The target is the DUF7793 domain-containing protein from a Flavobacteriales bacterium; the sequence used here may be one domain of it. Nobody has measured binding for any design on this page: the structures and the effects of every change alike are computed by a structure prediction model.

Target sequence: MHATIDIGPATLERVRPDLVVIRFKPGTIADPASFQQSMGARKEHCSDTPHMVMLVAPEDVDFDPSVLGKNHYKDQGAEAFTLGLALVSRNPTLMNILELYYALHPAPFPVSFFREESEALPWVEAQLARRKV

Starting design, an 80-residue minibinder: SDRRREEVFKVLRRLKRRDPDQFIRLVKILIRFLEENANDDDDDDDEEDEETRAMLLEALKFFLEYFGFDKDFKEAEKEQ

Predicted complex (target, then binder):
């Protein structure tokens, strides 16, 4: 599947049946609405098969502290179709917030943090390898 | 909940070690946000979400008091 879906603050691309890449656009805000939009799009377009997610945020993505107050993946039932999550950004403030987010809202799937996509890909492949039948 | 609180404290300690100045600015932002939301209107908050916000506020305040960040926090406020 090589179609890219524009979901407003980000684009979504299912690069393989078992891997979805979400790329936040420069200058956007990581807030409750953007989390809900990204998870809703995955539910609508990708929930047929469980998959790994790589979420990529450029350095100039800002955050809204209100994101910390709710468990957004539980609201959308994303736990049912998410195998694991790689968070990729060179923005240290955003990454600090995301570390705190997952401490507050523990995920039932693995979550890991990377500065570069090239560092995240081997981890994604290892997670997929562990889950093969 | 004690496990979740322990994990939150571990993350907060790590963030402080990583960049103390950025950590203090982040703590100021979060406390202000959480106190403003304590006055928030609403009846549509999930009980779990309310508990999560309360735990975070408790952790941030305990961290400041117990680890002696009150001086750094007050100095950061003066510099705005």
């Amino acid at each position: 599947m090589h179609a890219t879906i524009d979901i407003g603050p980000a684009t979504l691309e299912r690069v393989r049946p078992d891997l979805v890449v979400i790329r936040f656009k420069p200058g956007t805000i990581a807030d409750p609405a953007s989390f809900q939009q990204s998870m809703g799009a995955r539910k609508e377009h990708c929930s047929d098969t469980p998959h790994m997610v790589m979420l990529v945020a450029p350095e100039d993505v800002d955050f809204d502290p209100s994101v910390l107050g709710k468990n957004h993946y539980k609201d959308q039932g994303a736990e049912a179709f998410t195998l694991g999550l790689a968070l990729v950004s060179r923005n240290p403030t955003l990454m600090n917030i995301l570390e705190l987010y997952y401490a507050l809202h523990p995920a039932p799937f693995p979550v890991s943090f990377f500065r570069e996509e090239s560092e995240a890909l081997p981890w994604v492949e290892a997670q997929l390898a562990r889950r093969k039948v | 909940s004690d496990r979740r609180r322990e994990e939150v404290f571990k993350v907060l300690r790590r963030l402080k070690r990583r960049d103390p100045d950025q950590f203090i600015r982040l703590v100021k932002i979060l406390i202000r946000f959480l106190e403003e939301n304590a006055n928030d209107d609403d009846d549509d908050d999930d009980e779990e979400d309310e508990e999560t916000r309360a735990m975070l506020l408790e952790a941030l305040k305990f961290f400041l008091e117990y680890f002696g960040f009150d001086k750094d926090f007050k100095e950061a406020e003066k510099e705005q």

In its modelled pose, the starting design lays three helices against the target. Helix 1 runs along the target's E99, L100, A103 and L104. V8, V11 and L12 supply its greasy contacts, R14 and R18 form salt bridges with the target's E99, and the side chain of R4 hydrogen-bonds to the backbone of L104. On helix 2, L26 meets the target's I97, while L30 and F33 cover P65 and its neighbours. Helix 3 mixes both styles: E48 pairs with the target's K74, D49 lies against K70, R53 hydrogen-bonds to the backbone of G69, and L56 sits among L68, L100 and L104. The surface on offer is therefore a greasy patch with charged residues and exposed backbone around it.

## Round 1: R14→Y + L15→H + D49→N

The three changes together come out far behind the starting design in the prediction, so the template stays as it was. In the template, R14 forms a salt bridge with the target's E99, L15 rests on N96 and D49 lies against K70. The model finds no reliable placement for the variant, so its new contacts can't be read. Two of the changes remove a charge that faces an opposite charge on the target, which may contribute, but the trio can't be separated.

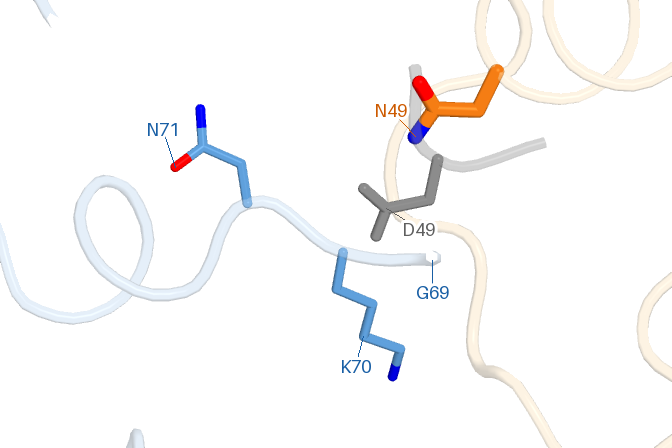
D49→N beside the target's G69, K70 and N71, with the variant laid onto the earlier design's pose; the old side chain is gray, the new one orange and the target's residues blue. Each close-up shows one of several predicted models, with close polar atoms joined by dashes; some don't hold up in repeat predictions, and the text doesn't count them.

## Round 2: L12→Y + L30→F + F33→V

This set also comes out far behind in the prediction, and the template is unchanged. All three positions are greasy: L12 touches the target's L100, L30 touches P65 and L68, and F33 touches P65 and S66. The changes enlarge two side chains and shrink the third. A likely reading is that the new sizes suit the patch less well, though the variant's pose is too uncertain to show which change matters.

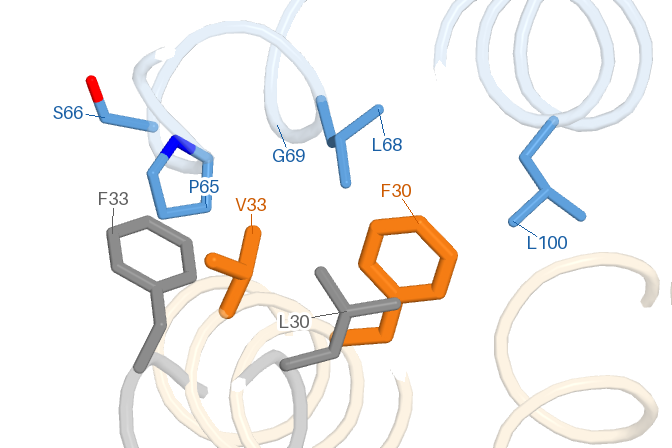
L30→F and F33→V near the target's P65, S66, L68, G69 and L100.

## Round 3: R4→M

This single change comes out far behind in the prediction, and the template keeps R4. The arginine side chain hydrogen-bonds to the backbone of the target's L104 and also lies against L104 and P106. Methionine can still offer greasy contact, but it can't make that hydrogen bond, which is the probable cost. The model no longer places the binder with confidence.

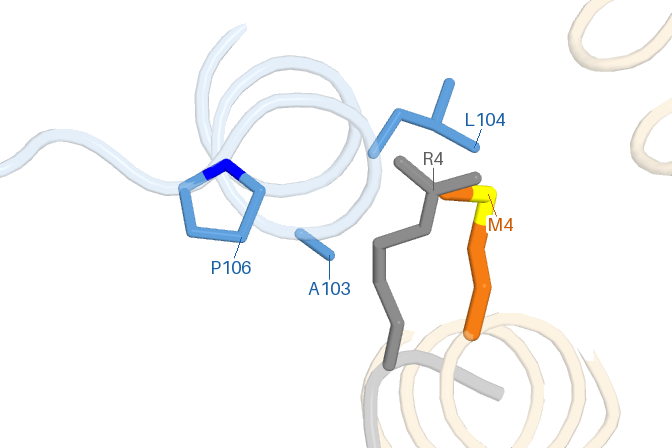
R4→M near the target's A103, L104 and P106.

## Round 4: R18→H + E48→D + R53→T

Together these come out far behind in the prediction, and none is carried forward. R18 bonds to the target's N96 and pairs with E99, E48 pairs with K74, and the side chain of R53 reaches the backbone of G69. All three replacements are shorter, so weaker reach is a fair guess at the cause. With no trustworthy pose for the variant, the blame can't be divided among them.

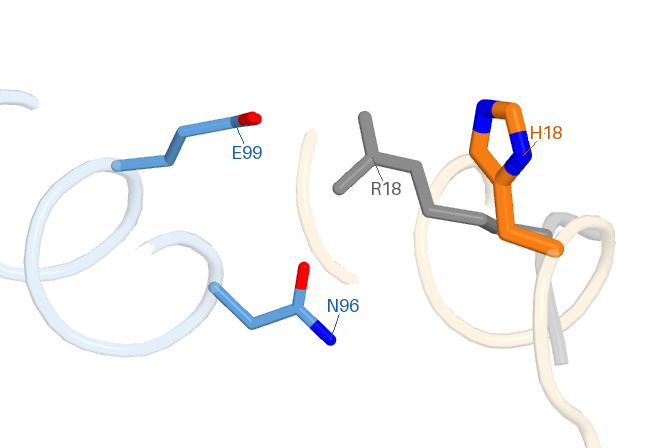
R18→H beside the target's N96 and E99, with the variant laid onto the earlier design's pose.

## Round 5: R4→M + L15→F + D44→G

This combination comes out far behind the template in the prediction, which again stays put. R4→M is the change from round 3, and it gives up the same hydrogen bond to the backbone of the target's L104. L15 rests on the target's N96, while D44, in a loop, has no steady contact to lose. Since R4→M alone fell just as heavily, it may account for much of this result. The uncertain pose says nothing clear about the other two.

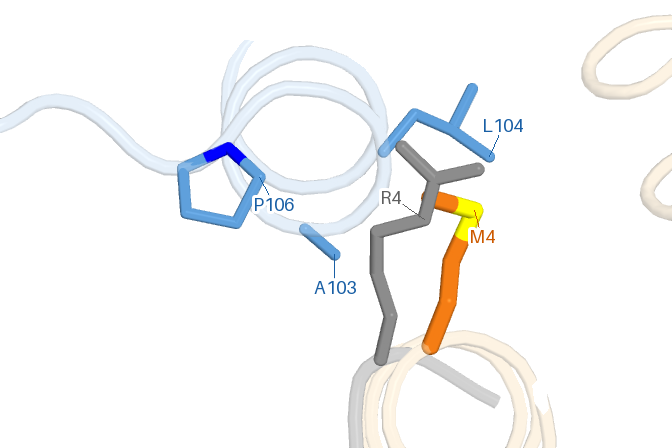
R4→M, as part of this combination, near the target's A103, L104 and P106.

## Round 6: R4→K + E7→R + R18→Y

The trio comes out behind in the prediction, plainly though not by the widest margin, and the template holds. Lysine keeps the positive charge of R4, which bonds to the backbone of the target's L104. E7 only grazes A103. Tyrosine at 18 removes the positive charge that faces E99, a plausible loss. Once more the model offers no dependable pose, so the three effects stay tangled.

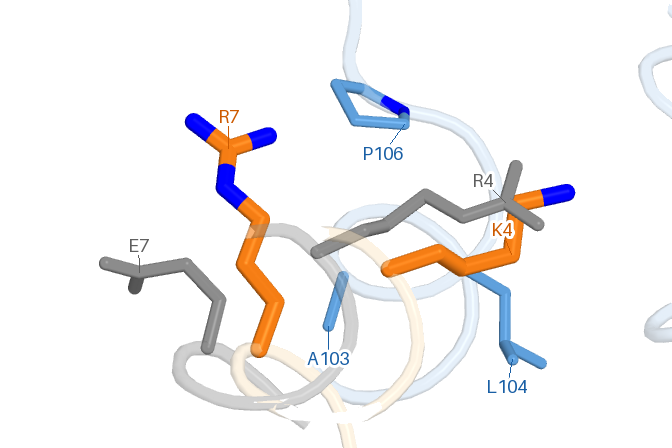
R4→K and E7→R near the target's A103, L104 and P106.

## Round 7: L15→F

On its own, this change comes out far ahead in the prediction and becomes part of the template. L15 touched only the target's N96; F15 touches N96 and I97. The larger aromatic ring probably covers more of the greasy surface here. Contacts shift elsewhere too: I29 now meets P65 and D46 pairs with K74, while Q22 loses its bond to T93, F33 its contact with P65, and L56 its contact with L100. Round 5 contained this same change, but alongside R4→M and D44→G.

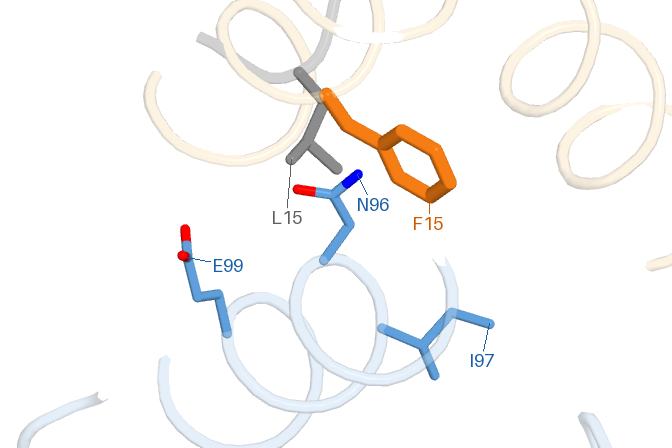
L15→F beside the target's N96, I97 and E99.

## Round 8: E7→D + R18→N + R53→L

Measured against the new template, this set comes out far behind in the prediction, and nothing is kept. D7 only brushes the target's A103, which E7 had covered. N18 has no steady contact, where R18 had bonded to N96 and paired with E99. L53 still touches G69 but lacks the side-chain hydrogen bond to its backbone. Q22 regains a bond to T93, evidently too little to compensate. The lost polar contacts are the likeliest reason, without showing which counts most.

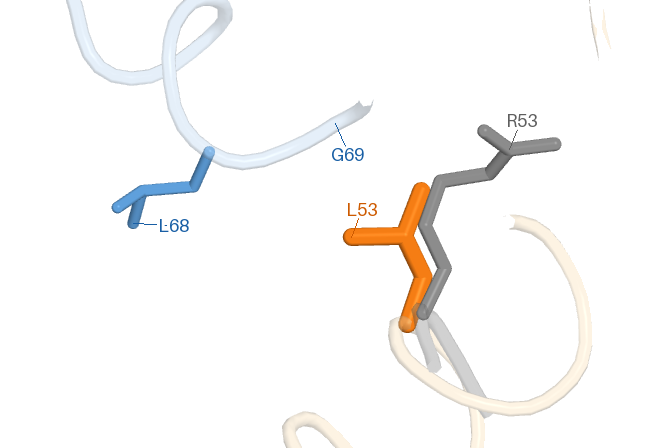
R53→L near the target's L68 and G69.

## Round 9: I29→S

This change comes out level with the template in the prediction, and the template keeps I29. The isoleucine lies against the target's P65, whereas the small, polar serine hardly reaches it. Losing that contact costs nothing visible, which suggests that position 29 sits at the edge of the interface and contributes little.

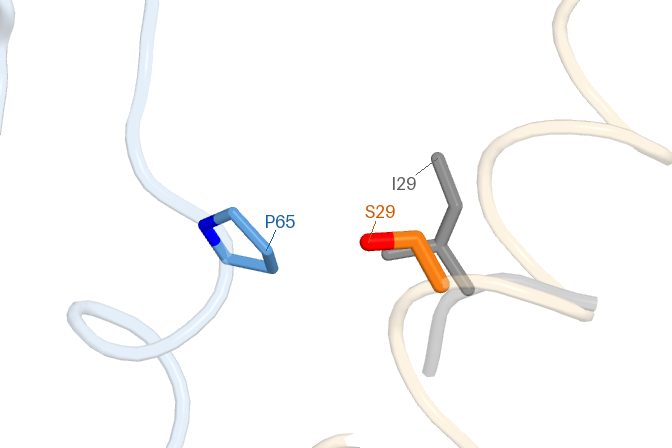
I29→S beside the target's P65.

## Round 10: L30→V + T52→A + R53→F

The three changes come out behind in the prediction, so the template is unchanged. V30 keeps the target's P65 but loses L68. A52 makes only slight contact with L104 and H105, which T52 had covered, and F53 loses G69 altogether, along with the hydrogen bond to its backbone. D46 also drops its salt bridge with K74, while L56 gains L100. Shorter side chains at 30 and 52 and a missing polar group at 53 all point the same way, but their shares are unknown.

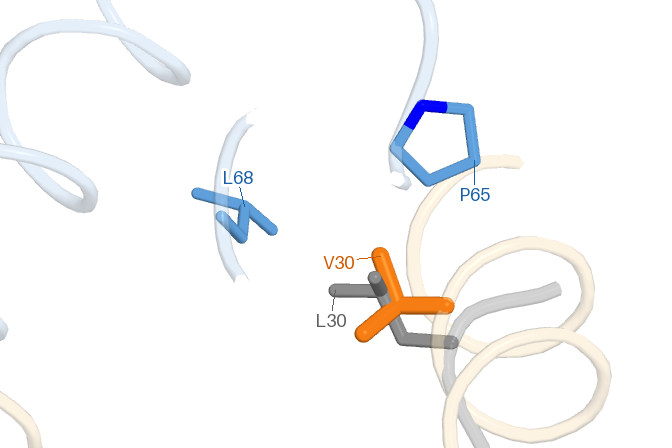
L30→V near the target's P65 and L68.

## Round 11: R4→T + D49→E + R53→T

This set comes out far behind in the prediction and is not carried forward. T4 still touches the target's L104 but no longer bonds to its backbone. E49 moves from K70 to G69 and gives up its hydrogen bond to the backbone of N71, while T53 scarcely meets G69. Both D46 and E48 lose their salt bridges with K74, and L30 loses L68. New contacts from F15 to E99 and from F33 to P65 don't make up for this. The broad loss of polar contacts probably matters, though no single change can be blamed.

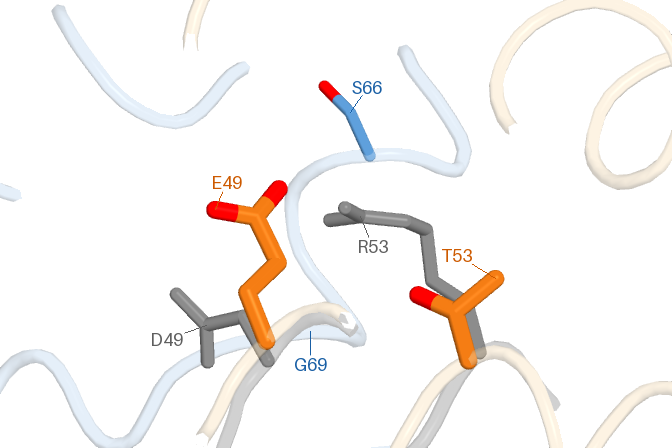
D49→E and R53→T near the target's S66 and G69, with the old binder laid onto the new pose.

## Round 12: D49→E

Alone, this change comes out far behind in the prediction, and D49 stays in the template. Aspartate lies against the target's K70, and its side chain hydrogen-bonds to the backbone of N71. Glutamate has the same charge but is longer; it only skims G69 and K70 and loses the bond. Length, rather than charge, therefore seems to be the problem. R53 also loses its contact with G69, while Q22 gains a bond to T93.

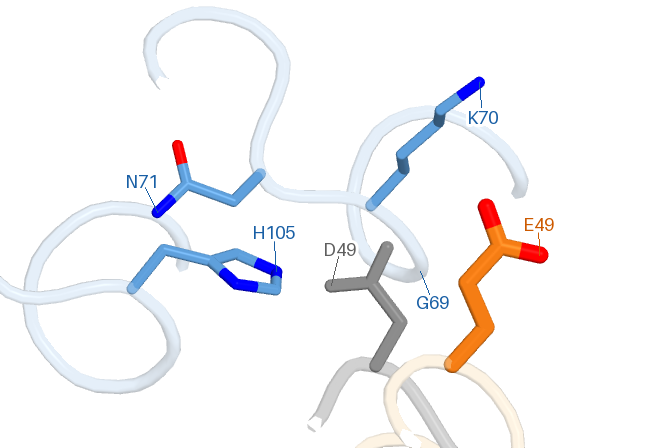
D49→E near the target's G69, K70, N71 and H105.

## Round 13: F15→H + L30→F + F33→Y

Together these come out far behind in the prediction, and the template keeps all three original residues. F15 covers the target's N96 and I97, L30 covers P65 and L68, and F33 touches S66. Histidine is smaller and more polar than phenylalanine, a probable disadvantage beside I97. The model gives no firm pose for the variant, so the parts played by positions 30 and 33 remain open.

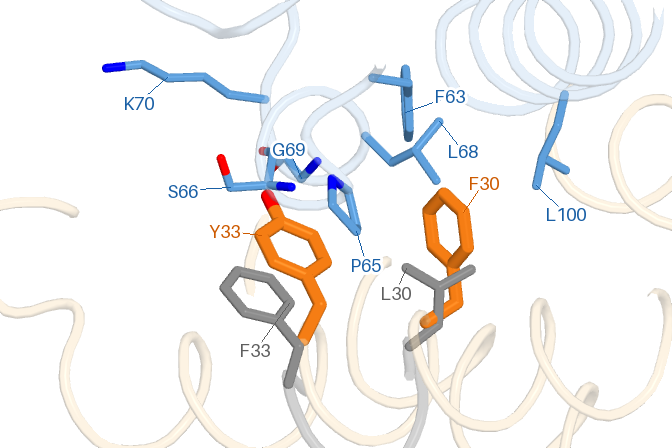
L30→F and F33→Y near the target's F63, P65, S66, L68, G69, K70 and L100, with the variant laid onto the earlier design's pose.

## Round 14: E48→Q

This change comes out level in the prediction, and the template keeps E48. Glutamate forms a salt bridge with the target's K74; glutamine, similar in size but uncharged, replaces it with a hydrogen bond. The charge at this position appears to add little to the predicted binding, perhaps because a polar contact survives.

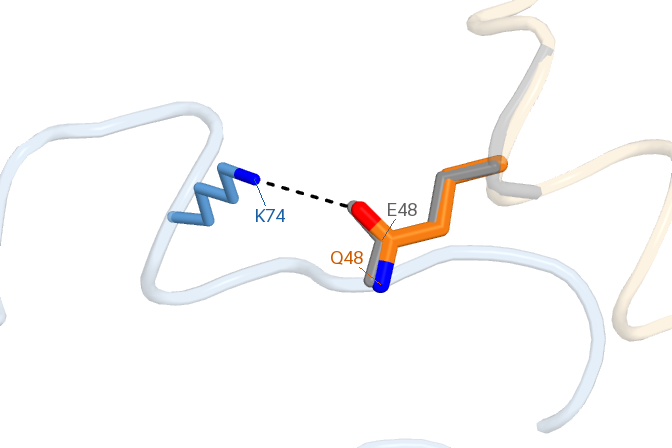
E48→Q beside the target's K74.

## Round 15: L26→F + I29→S + F33→W

The trio comes out ahead in the prediction, and all three changes join the template. L26 had only brushed the target's I97 and L100; F26 sits firmly against both and adds L68. W33 keeps S66 and gains G69. S29 gives up most of the contact with P65, a swap that was neutral alone in round 9. The gain thus probably comes from one or both of the larger aromatic side chains, but no variant tells them apart.

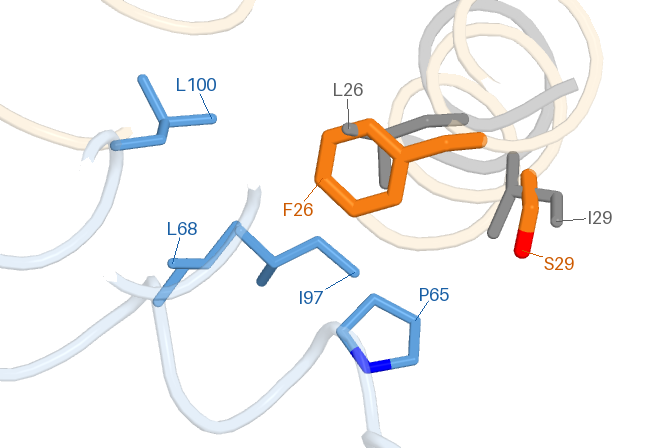
L26→F and I29→S near the target's P65, L68, I97 and L100.

## Round 16: V8→F

This change comes out far behind the updated template in the prediction, so V8 remains. Valine touches the target's A103 and L104; phenylalanine keeps L104 but trades A103 for L100. F15 gains L100 as well, while D49 loses its hydrogen bond to the backbone of N71. The count of greasy contacts hardly suffers, so the contacts don't fully explain so large a drop. The bigger ring may simply be too bulky here.

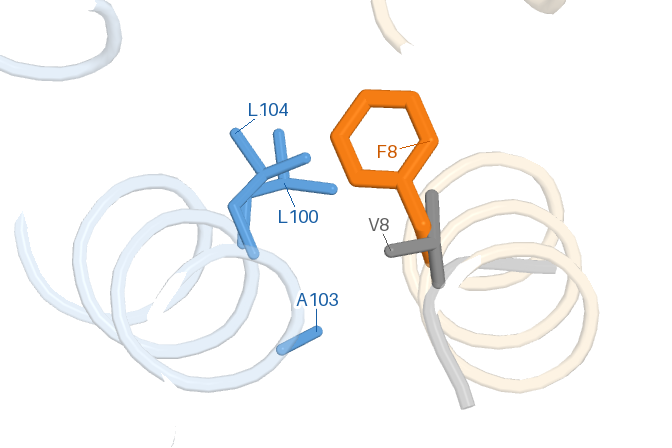
V8→F near the target's L100, A103 and L104.

## Round 17: L56→V

Trimming this side chain comes out far behind in the prediction, and L56 is kept. Both leucine and valine touch the target's L104, so the direct contact looks unchanged. Valine is smaller, however, and may fill the space less completely. D49 also loses its hydrogen bond to the backbone of N71, the same loss seen in round 16.

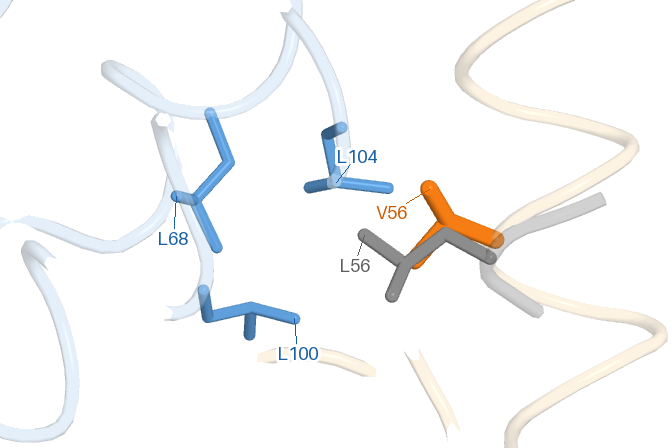
L56→V near the target's L68, L100 and L104.

## Round 18: R18→E

Reversing the charge here comes out level in the prediction, and the template keeps R18. Arginine bonds to the target's N96 and pairs with E99. Glutamate keeps the bond to N96 but can't pair with another negative charge, and L12 loses its contact with L100. A penalty would seem natural, and the contacts don't explain why none appears.

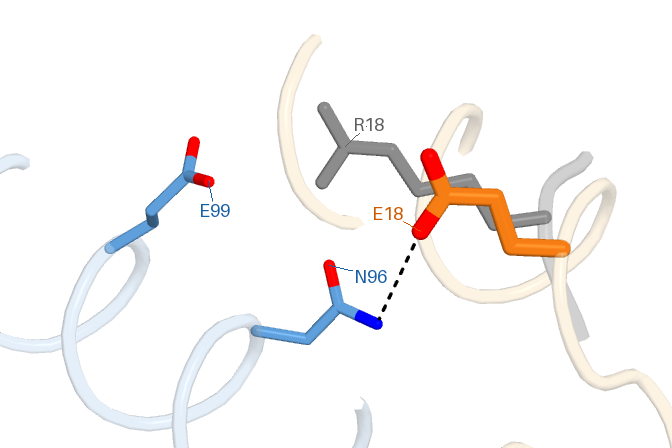
R18→E beside the target's N96 and E99.

## Round 19: E48→Q

Repeated on the updated template, this change again comes out level in the prediction, and E48 stays. This time Q48 only grazes the target's K74 instead of hydrogen-bonding to it. The template's D46 also pairs with K74, which may be why the weaker contact at 48 costs so little.

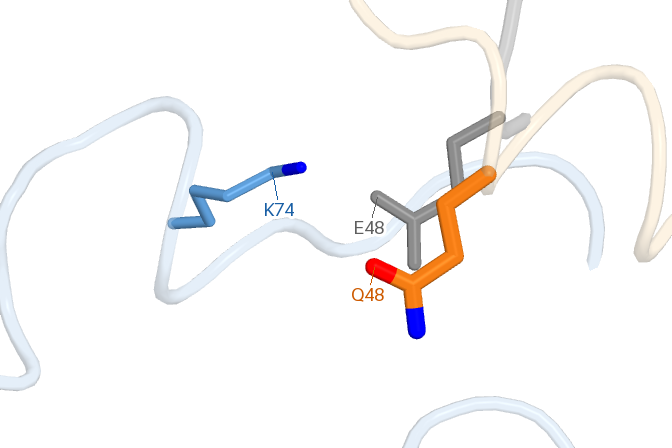
E48→Q beside the target's K74, on the updated template.

## The final design

The best design is the template from round 15. It carries L15→F, L26→F, I29→S and F33→W, and comes out far ahead of the starting design in the prediction, with a confident modelled interface.

Final sequence: SDRRREEVFKVLRRFKRRDPDQFIRFVKSLIRWLEENANDDDDDDDEEDEETRAMLLEALKFFLEYFGFDKDFKEAEKEQ

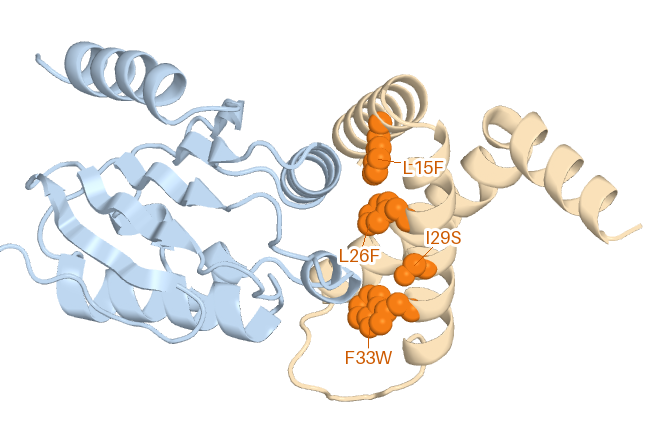
The whole final complex, with the target in pale blue, the binder in pale orange and the side chains that differ from the start as orange spheres.

## What this target wants from a binder

The predictions favor a greasy core with well-fitted polar contacts around it. Facing the target's N96 and I97, position 15 does best with phenylalanine; histidine appeared only in sets that fell far behind. Aromatic side chains at 26 and 33 are also favored, as a pair, over L68, I97, L100, S66 and G69.

Bigger is not always better. Position 8, against A103 and L104, favors valine over phenylalanine, and position 56, against L104, favors leucine over valine. Leucine at 30 is the safe choice beside P65 and L68, though its replacements were only tried in company.

Among the polar positions, R4 deserves the most care: methionine alone was predicted to be far worse, and lysine and threonine both sat in losing sets. D49 should stay aspartate, since even glutamate falls far behind. R53, which reaches the backbone of G69, is best kept too, with the doubt that it was never changed alone.

Other places are more forgiving. Position 29 accepts serine, 48 accepts glutamine, and 18 accepts even glutamate, so the salt bridges at 18 and 48 look dispensable. What to avoid, then, is losing the side-chain bonds at 4 and 49, overfilling position 8 or trimming position 56.